Scientist: One arginine on a helix of our target, chemotaxis protein CheY, meets both a glutamate and a tryptophan of the starting antibody Fv.

The target is: MEVTVGEEVISPVLTTTEFKLLTWLMRYPRKVCSREELLNACLPEGDTLDRTVDSHMSKLRKKLELAGLYGVPESIRGMGYRLGEKK

The starting Fv is: VH: QVQLVQSGAEVKKPGSSVKVSCKASGGSFSYNEYSWVRQAPGQGLEYLGWIFPLDDKTKYNEKFKGRVTITADKSTSTAYMELSSLRSEDTAVYYCARGSFSIRLLLILFDYWGQGTMVTVSS VL: DVVMTQSPLSLPVTLGQPASISCRSSQSLEDYNGDSNLYWFQQRPGQSPRRLIYKVSNRSSGVPDRFSGSGSGTDFTLKISRVEAEDVGVYYCMQDHEGLYTFGQGTKLEIK

This is the structural model for those sequences.
Amino acid sequence: MEVTVGEEVISPVLTTTEFKLLTWLMRYPRKVCSREELLNACLPEGDTLDRTVDSHMSKLRKKLELAGLYGVPESIRGMGYRLGEKK
Amino acid sequence: QVQLVQSGAEVKKPGSSVKVSCKASGGSFSYNEYSWVRQAPGQGLEYLGWIFPLDDKTKYNEKFKGRVTITADKSTSTAYMELSSLRSEDTAVYYCARGSFSIRLLLILFDYWGQGTMVTVSS
Amino acid sequence: DVVMTQSPLSLPVTLGQPASISCRSSQSLEDYNGDSNLYWFQQRPGQSPRRLIYKVSNRSSGVPDRFSGSGSGTDFTLKISRVEAEDVGVYYCMQDHEGLYTFGQGTKLEIK
């Protein structure tokens, strides 16, 4: 069964980490979330590199693009990530 | 159909604890947020806290932090709220409610509510 | 802490007439996109609350179009264009600020 966002199906299926990253940004839509915040909140215990956040975000962006959602999540240079506009 | 069914009414003595259950059906339990809200007789709605069962993250209203514990059991699709050190002011109907994440990238709160659980605290 | 203040607290309305309920927050609810996480709930006598409006102006499924929400910043309004008998109940606004939710005091709507 595909992982959904709420009651809506996303294809291809998100990993648990990708889902956590996405829903974190959706919960804090007023905020540019730093890589440290995202690492600590969403990534498995023991991950230590900010590059690991970027890797998950890259995969998440690609999966959302295949589902027709472009520019989400948005990278903010030197700051981190925010959900971005979905239009 | 998503449905939230809560445990039955409780009568408690001051100083004791109560644990109310909220069993979810008809949806994906782990990927939705579950909140607890109470309503004292003749009063308005008061928020207690939420849980996200996927990672067990919680957030509590500071008024109740230290007295409220919210948990989830993914194997039974059930959220729980435990309130300790009960006082007469805690007499209320306790509701659970669900929030969901939409593919339109929205967190949409309280799309479904439980039927409520009356908790009466009396000597 | 964000405080939500509703006005009026009691709203007697003649059947078929419009009604308006105000909700004010102690601080701006706008995010970086200009959107606000402001909700309206209805609680009919003896029932659980139900969501009417999310994100200021979006009606929930099954909510009649005589209900509308508007506002921005700190000032928000729920309007009923033509009150019906089934609209009797208490109306609450609610805000979500980074996972902390706050309700207004409620507005009791009655048919006079």
């Amino acid at each position: 069964m595909e992982v959904t966002v709420g009651e809506e199906v996303i294809s291809p299926v998100l990993t648990t980490t990708e889902f956590k990253l996405l829903t974190w940004l959706m919960r804090y839509p007023r905020k540019v979330c730093s890589r440290e915040e995202l690492l600590n909140a969403c990534l498995p215990e023991g991950d230590t590199l900010d590059r690991t956040v970027d890797s998950h975000m890259s995969k998440l962006r690609k999966k959302l693009e295949l589902a027709g959602l472009y520019g989400v999540p948005e990278s903010i240079r030197g700051m981190g990530y925010r959900l971005g506009e979905k239009k | 159909q998503v449905q939230l069914v809560q445990s039955g009414a409780e009568v408690k003595k001051p100083g004791s604890s109560v644990k109310v259950s909220c069993k979810a059906s008809g949806g994906s339990f782990s990927y939705n947020e579950y909140s607890w809200v109470r309503q004292a007789p003749g009063q308005g709605l008061e928020y207690l806290g939420w849980i996200f069962p996927l990672d067990d993250k919680t957030k509590y209203n500071e008024k109740f932090k230290g007295r409220v514990t919210i948990t989830a059991d993914k194997s039974t699709s059930t959220a729980y709220m435990e309130l300790s050190s009960l006082r007469s002011e805690d007499t209320a109907v306790y509701y659970c409610a669900r929030g969901s994440f939409s593919i339109r990238l929205l967190l949409i709160l309280f799309d479904y509510w439980g039927q409520g659980t009356m908790v009466t605290v009396s000597s | 802490d964000v405080v939500m203040t509703q006005s009026p607290l009691s709203l007697p309305v003649t059947l078929g007439q419009p009604a308006s309920i105000s909700c004010r927050s102690s601080q701006s609810l706008e995010d970086y996109n200009g959107d606000s996480n402001l909700y309206w709930f209805q609680q009919r006598p003896g029932q659980s609350p139900r969501r009417l409006i999310y994100k200021v102006s979006n009606r929930s499924s099954g909510v009649p179009d005589r209900f509308s929400g508007s506002g921005s910043g700190t000032d928000f309004t729920l309007k009923i264009s033509r009150v019906e008998a089934e609209d009797v109940g208490v109306y609450y606004c609610m805000q979500d600020h980074e996972g902390l939710y706050t309700f207004g005091q409620g507005t009791k709507l009655e048919i006079k």

Colleague: That is Arg27, which forms a salt bridge with HC Glu33 and lies against HC Trp50. HC and LC mark the binder's heavy and light chains, unlabelled residues are the target's, and numbering is sequential along each chain. All structures and outcomes here are computed, and none is confirmed by experiment.

Scientist: Does HC Tyr31 to Leu, with LC Leu29 to Ile, help or hurt?

Colleague: It hurts predicted binding. At the start, HC Tyr31 in CDR-H1 rests on Phe19, and the backbone of LC Leu29 in CDR-L1 hydrogen-bonds to Arg30. The variant has no reliable placement, so its contacts cannot explain the loss.

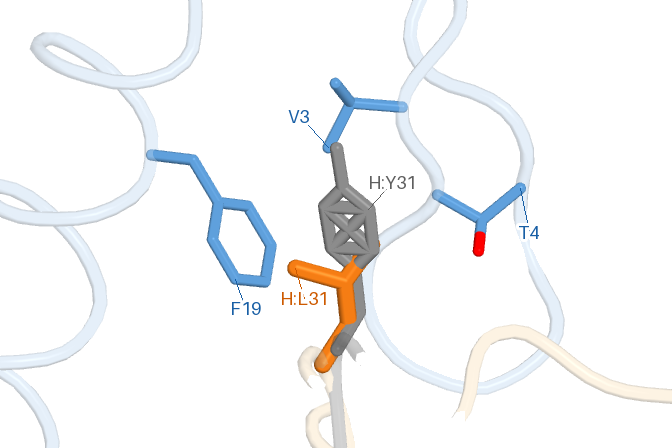
HC Tyr31 to Leu near Phe19, with the old side chain gray, the new one orange and target residues blue. These views use one predicted model apiece and draw its polar contacts as dashes; the description keeps to bonds found in a majority of the models.

Scientist: Is HC Arg104 to Phe a gain-of-affinity mutation?

Colleague: No, predicted affinity falls. This CDR-H3 arginine bonds to Lys86 through its backbone. Phenylalanine could do that too, so perhaps the loop prefers a flexible, positive side chain, but the new pose is uncertain.

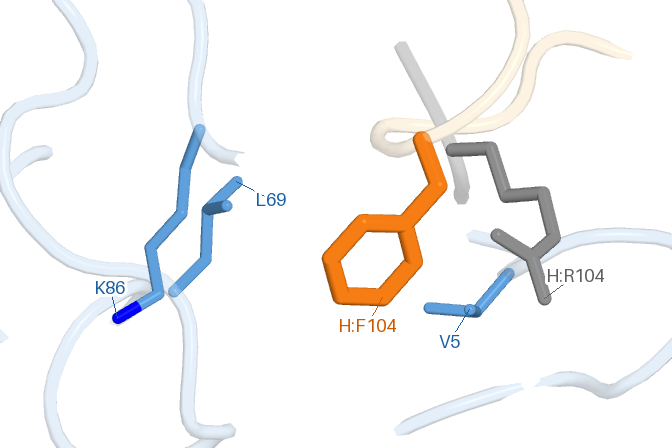
HC Arg104 to Phe, with Val5, Leu69 and Lys86.

Scientist: Would HC Phe52 to Val plus HC Arg104 to Ser leave binding unaffected?

Colleague: No, binding is predicted to drop. The pair removes the CDR-H2 ring lying on Phe19 and shortens the residue beside Lys86. No dependable pose emerges, and either mutation could be responsible.

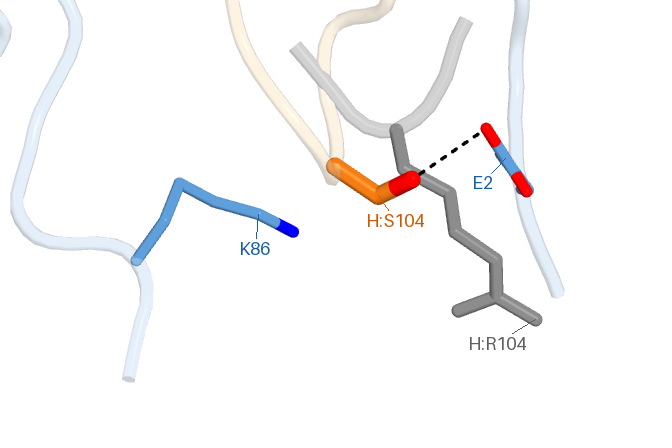
HC Arg104 to Ser, with Glu2 and Lys86.

Scientist: Does the HC Phe52 to Asn variant enhance binding?

Colleague: No, it reduces modelled binding. The new contacts are unresolved, but a small polar amide probably cannot replace the aromatic packing against Phe19.

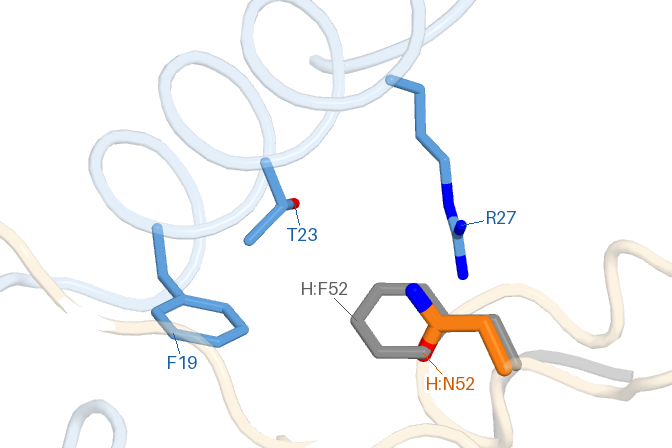
HC Phe52 to Asn, with Phe19, Thr23 and Arg27.

Scientist: Does HC Tyr31 to Asn help or hurt?

Colleague: It hurts, in the prediction. Asparagine's placement is unclear, but losing this ring alone suggests that Phe19 favors an aromatic neighbor here too.

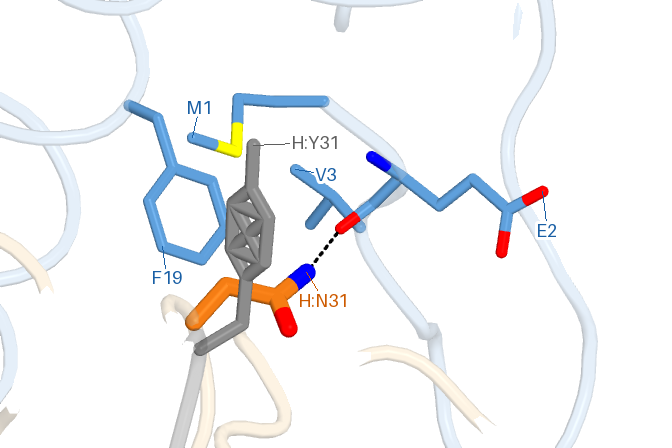
HC Tyr31 to Asn, with Val3 and Phe19.

Scientist: Does pairing HC Trp50 to Tyr with HC Ile103 to Tyr gain affinity?

Colleague: No, computed affinity declines. HC Trp50 in CDR-H2 offers Arg27 a broad ring, while HC Ile103 in CDR-H3 meets Ile10. Tyrosine may be too small for one role or too bulky for the other; no trustworthy pose settles it.

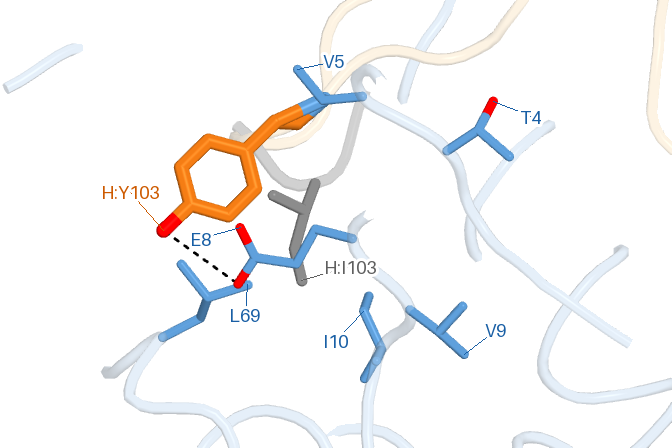
HC Ile103 to Tyr, with Val5, Ile10 and Leu69.

Scientist: Is it true that HC Ile103 to Asn with HC Arg104 to Glu leaves binding unaffected?

Colleague: No, it is expected to weaken. Ile10's hydrophobic partner becomes polar, and the charge beside Lys86 reverses. Either could matter, and the variant cannot be placed with confidence.

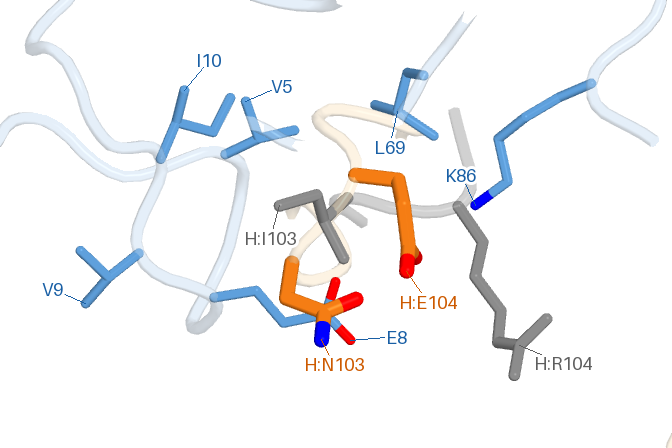
HC Ile103 to Asn and HC Arg104 to Glu, laid onto the earlier design's pose near Ile10 and Lys86.

Scientist: Does HC Phe101 to Gln with HC Leu105 to Val enhance binding?

Colleague: No, predicted binding falls. In CDR-H3, HC Phe101 covers Thr23 and Met26, and HC Leu105 reaches Leu22, Met26, Val72, Leu83 and Lys86. Both mutations remove hydrophobic surface, a plausible cost, though the resulting pose is uncertain.

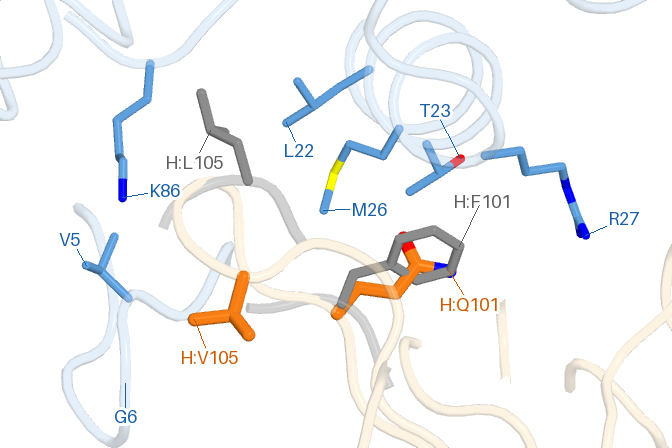
HC Phe101 to Gln and HC Leu105 to Val, with Leu22, Thr23 and Met26.

Scientist: Is HC Arg104 to Lys with LC Glu98 to Asp a gain-of-affinity combination?

Colleague: Yes, predicted affinity improves greatly, and this variant replaces the start as the running best. HC Lys104 stays positive but only grazes Lys86, without the backbone hydrogen bond. In CDR-L3, LC Asp98 keeps glutamate's contact with Tyr28 and adds a salt bridge to Arg30. The shorter acid may position its charge better, but neither mutation is tested alone.

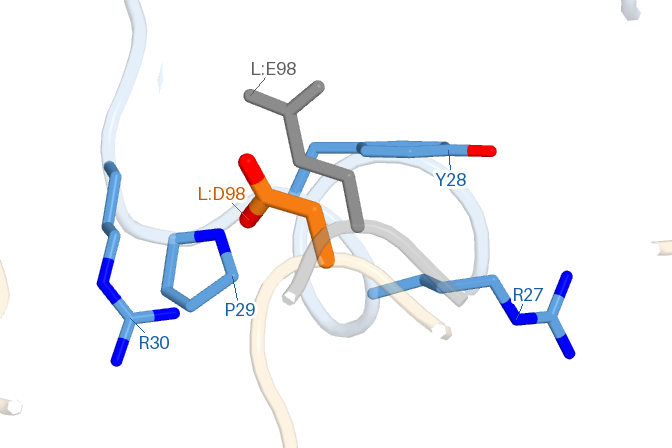
LC Glu98 to Asp, with Tyr28 and Arg30.

Scientist: Would LC Asp96 to Leu leave binding unaffected?

Colleague: No, modelled binding rises sharply, and the mutation joins the running best. The CDR-L3 aspartate hardly reaches Arg30, whereas leucine nestles against Arg27 and Pro29, probably suiting the arginine's hydrocarbon stem and the proline ring. Elsewhere, HC Phe52 gains contact with Arg27, HC Ile103 reaches Leu22, and HC Lys59 hydrogen-bonds to Tyr28. HC Lys57 loses its bond to the Ala41 backbone, and LC Asp98 leaves Tyr28.

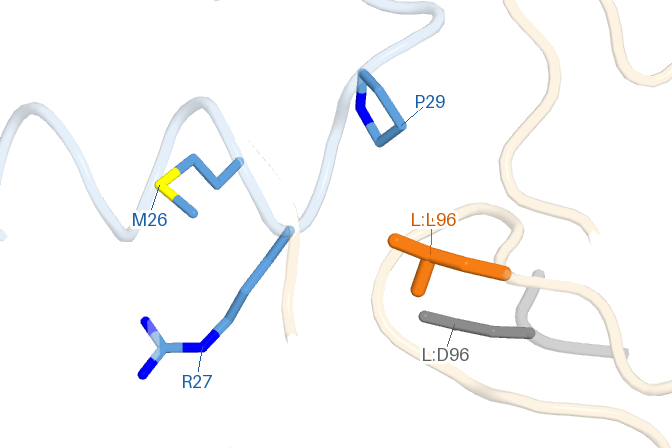
LC Asp96 to Leu, with Met26, Arg27 and Pro29.

Scientist: Does HC Tyr31 to Leu with HC Asp55 to Glu help or hurt?

Colleague: It hurts predicted binding against the running best. HC Leu31 still meets Phe19, and HC Glu55 in CDR-H2 still meets Lys20, so these contacts don't explain it. Farther away, Arg30 trades hydrogen bonds with LC Gln27 and LC Ser28 for one with LC Leu29.

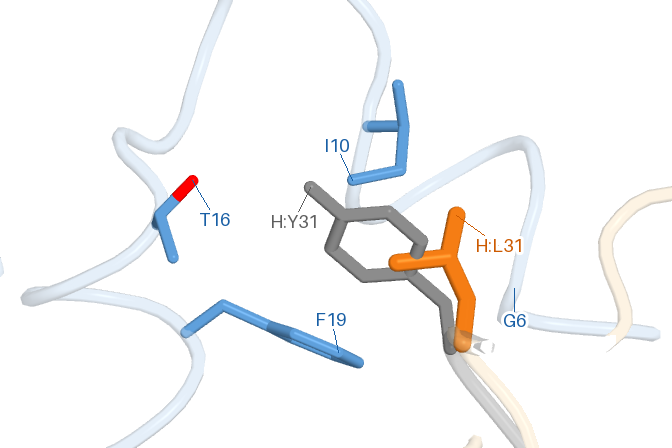
HC Tyr31 to Leu, with Ile10, Thr16 and Phe19.

Scientist: Does HC Ser102 to Asn with LC Gly99 to Ala gain affinity?

Colleague: No, computed affinity is about the same, so neither is kept. HC Asn102 exchanges serine's hydrogen bond to Glu8 for glancing contacts with Val5, Glu7 and Met26. LC Ala99 retains the backbone-to-backbone bond with Arg27 and adds packing on Arg27 and Tyr28. HC Lys57 regains its Ala41 bond while HC Lys59 loses its Tyr28 bond, so gains and losses may cancel.

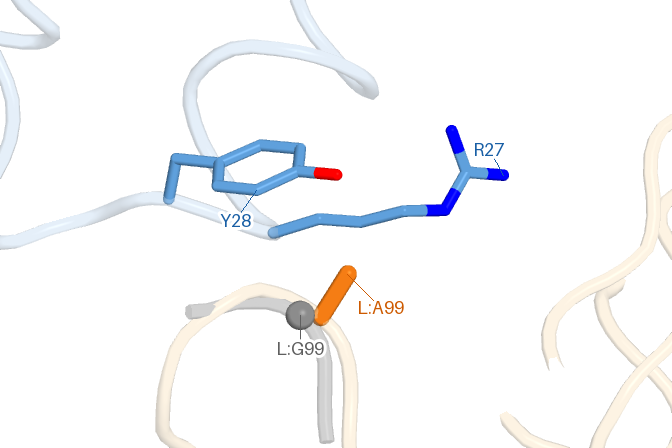
LC Gly99 to Ala, with Arg27 and Tyr28.

Scientist: Is it true that LC Leu29 to Trp leaves binding unaffected?

Colleague: Yes, essentially unaffected in the prediction, and the running best stands. Tryptophan lies against Arg30, which leucine only brushes. That may be offset by lost contacts between LC Gln27 and Arg30, LC Tyr32 and Val32, and LC Asn33 and Gly84.

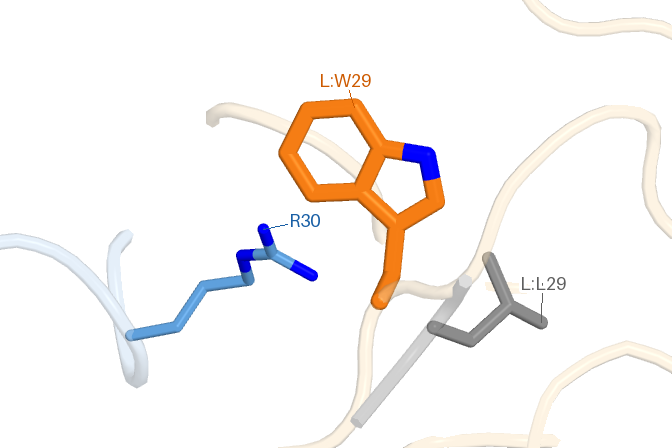
LC Leu29 to Trp, with Arg30.

Scientist: Does HC Arg98 to Tyr with HC Ile103 to Glu enhance binding?

Colleague: No, predicted binding falls steeply. Tyrosine forfeits the CDR-H3 salt bridge to Glu7 and finds no stable partner. Glutamate gives up isoleucine's packing on Val5, Ile10 and Leu22 and merely skims Leu69, probably because charge suits that hydrophobic patch poorly. The pose shifts, and HC Lys59 and LC Gln27 lose their hydrogen bonds. Each mutation's share is unknown.

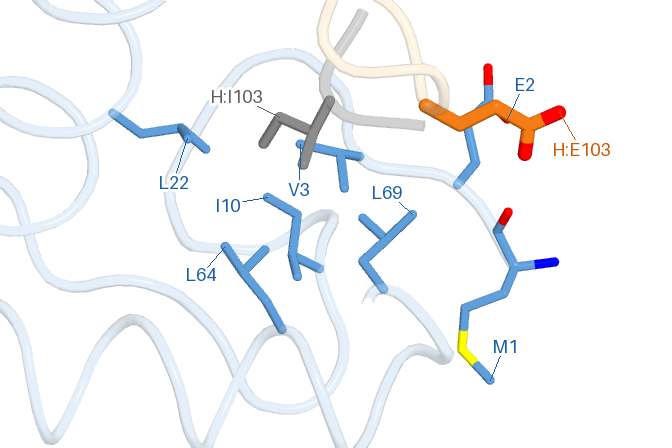
HC Ile103 to Glu, with Ile10, Leu22 and Leu69.

Scientist: Does HC Asp55 to Gln with HC Leu106 to Gln help or hurt?

Colleague: It hurts modelled binding. HC Gln55 stays on Lys20 and adds a hydrogen bond to the Ala41 backbone. In CDR-H3, HC Leu106 contacts Leu69, Val72 and Leu83, but glutamine keeps only Leu83. The lost packing may outweigh the new bond.

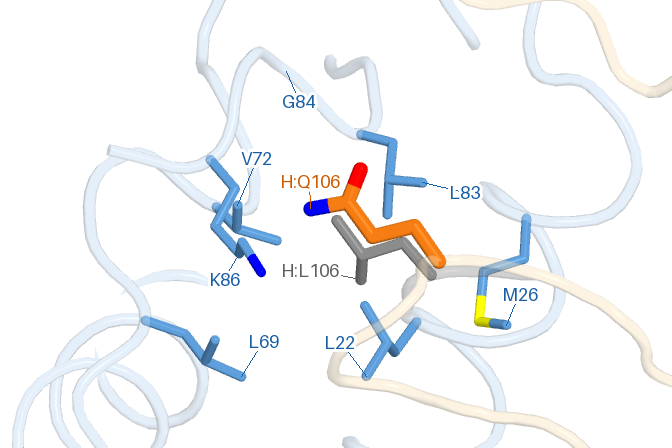
HC Leu106 to Gln, with Leu69, Val72 and Leu83.

Scientist: Which design ranks best overall?

Colleague: The one carrying HC Arg104 to Lys, LC Glu98 to Asp and LC Asp96 to Leu. It has a confidently modelled interface and is predicted to bind far better than the start.

Its sequence is: VH: QVQLVQSGAEVKKPGSSVKVSCKASGGSFSYNEYSWVRQAPGQGLEYLGWIFPLDDKTKYNEKFKGRVTITADKSTSTAYMELSSLRSEDTAVYYCARGSFSIKLLLILFDYWGQGTMVTVSS VL: DVVMTQSPLSLPVTLGQPASISCRSSQSLEDYNGDSNLYWFQQRPGQSPRRLIYKVSNRSSGVPDRFSGSGSGTDFTLKISRVEAEDVGVYYCMQLHDGLYTFGQGTKLEIK

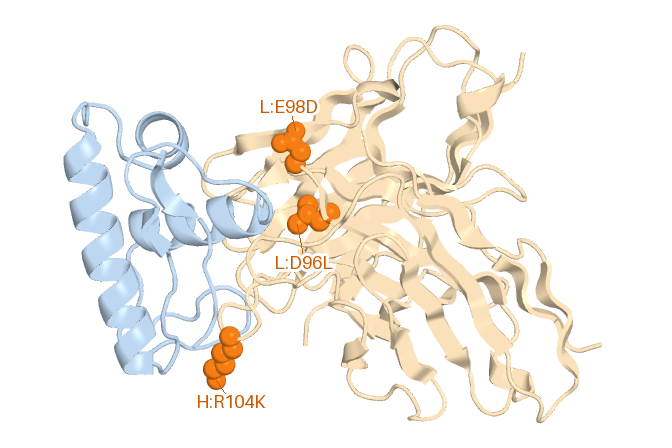
The final complex, with the target pale blue, the binder pale orange and side chains that differ from the start as orange spheres.

Scientist: What does this target want from a binder?

Colleague: The predictions favor surrounding Arg27 with an acid at HC Glu33, rings at HC Trp50, HC Phe52 and HC Phe101, and a nonpolar side chain at LC Leu96, the only gain isolated to one mutation. They favor aromatics beside Phe19, at HC Tyr31 and HC Phe52, and aliphatic residues at HC Ile103 and HC Leu106 for the patches around Ile10 and Val72. Polar contacts complete the interface, with HC Arg98 pairing with Glu7 and CDR-L1 hydrogen-bonding to Arg30. HC Lys104 and LC Asp98 are supported only as a pair.

They disfavor asparagine in place of HC Tyr31 or HC Phe52, and phenylalanine at HC position 104. Paired mutations also caution against removing the positive charges of CDR-H3 or making its hydrophobic residues polar. An added contact brings no predicted gain in several variants where others are lost, so the whole interface needs weighing.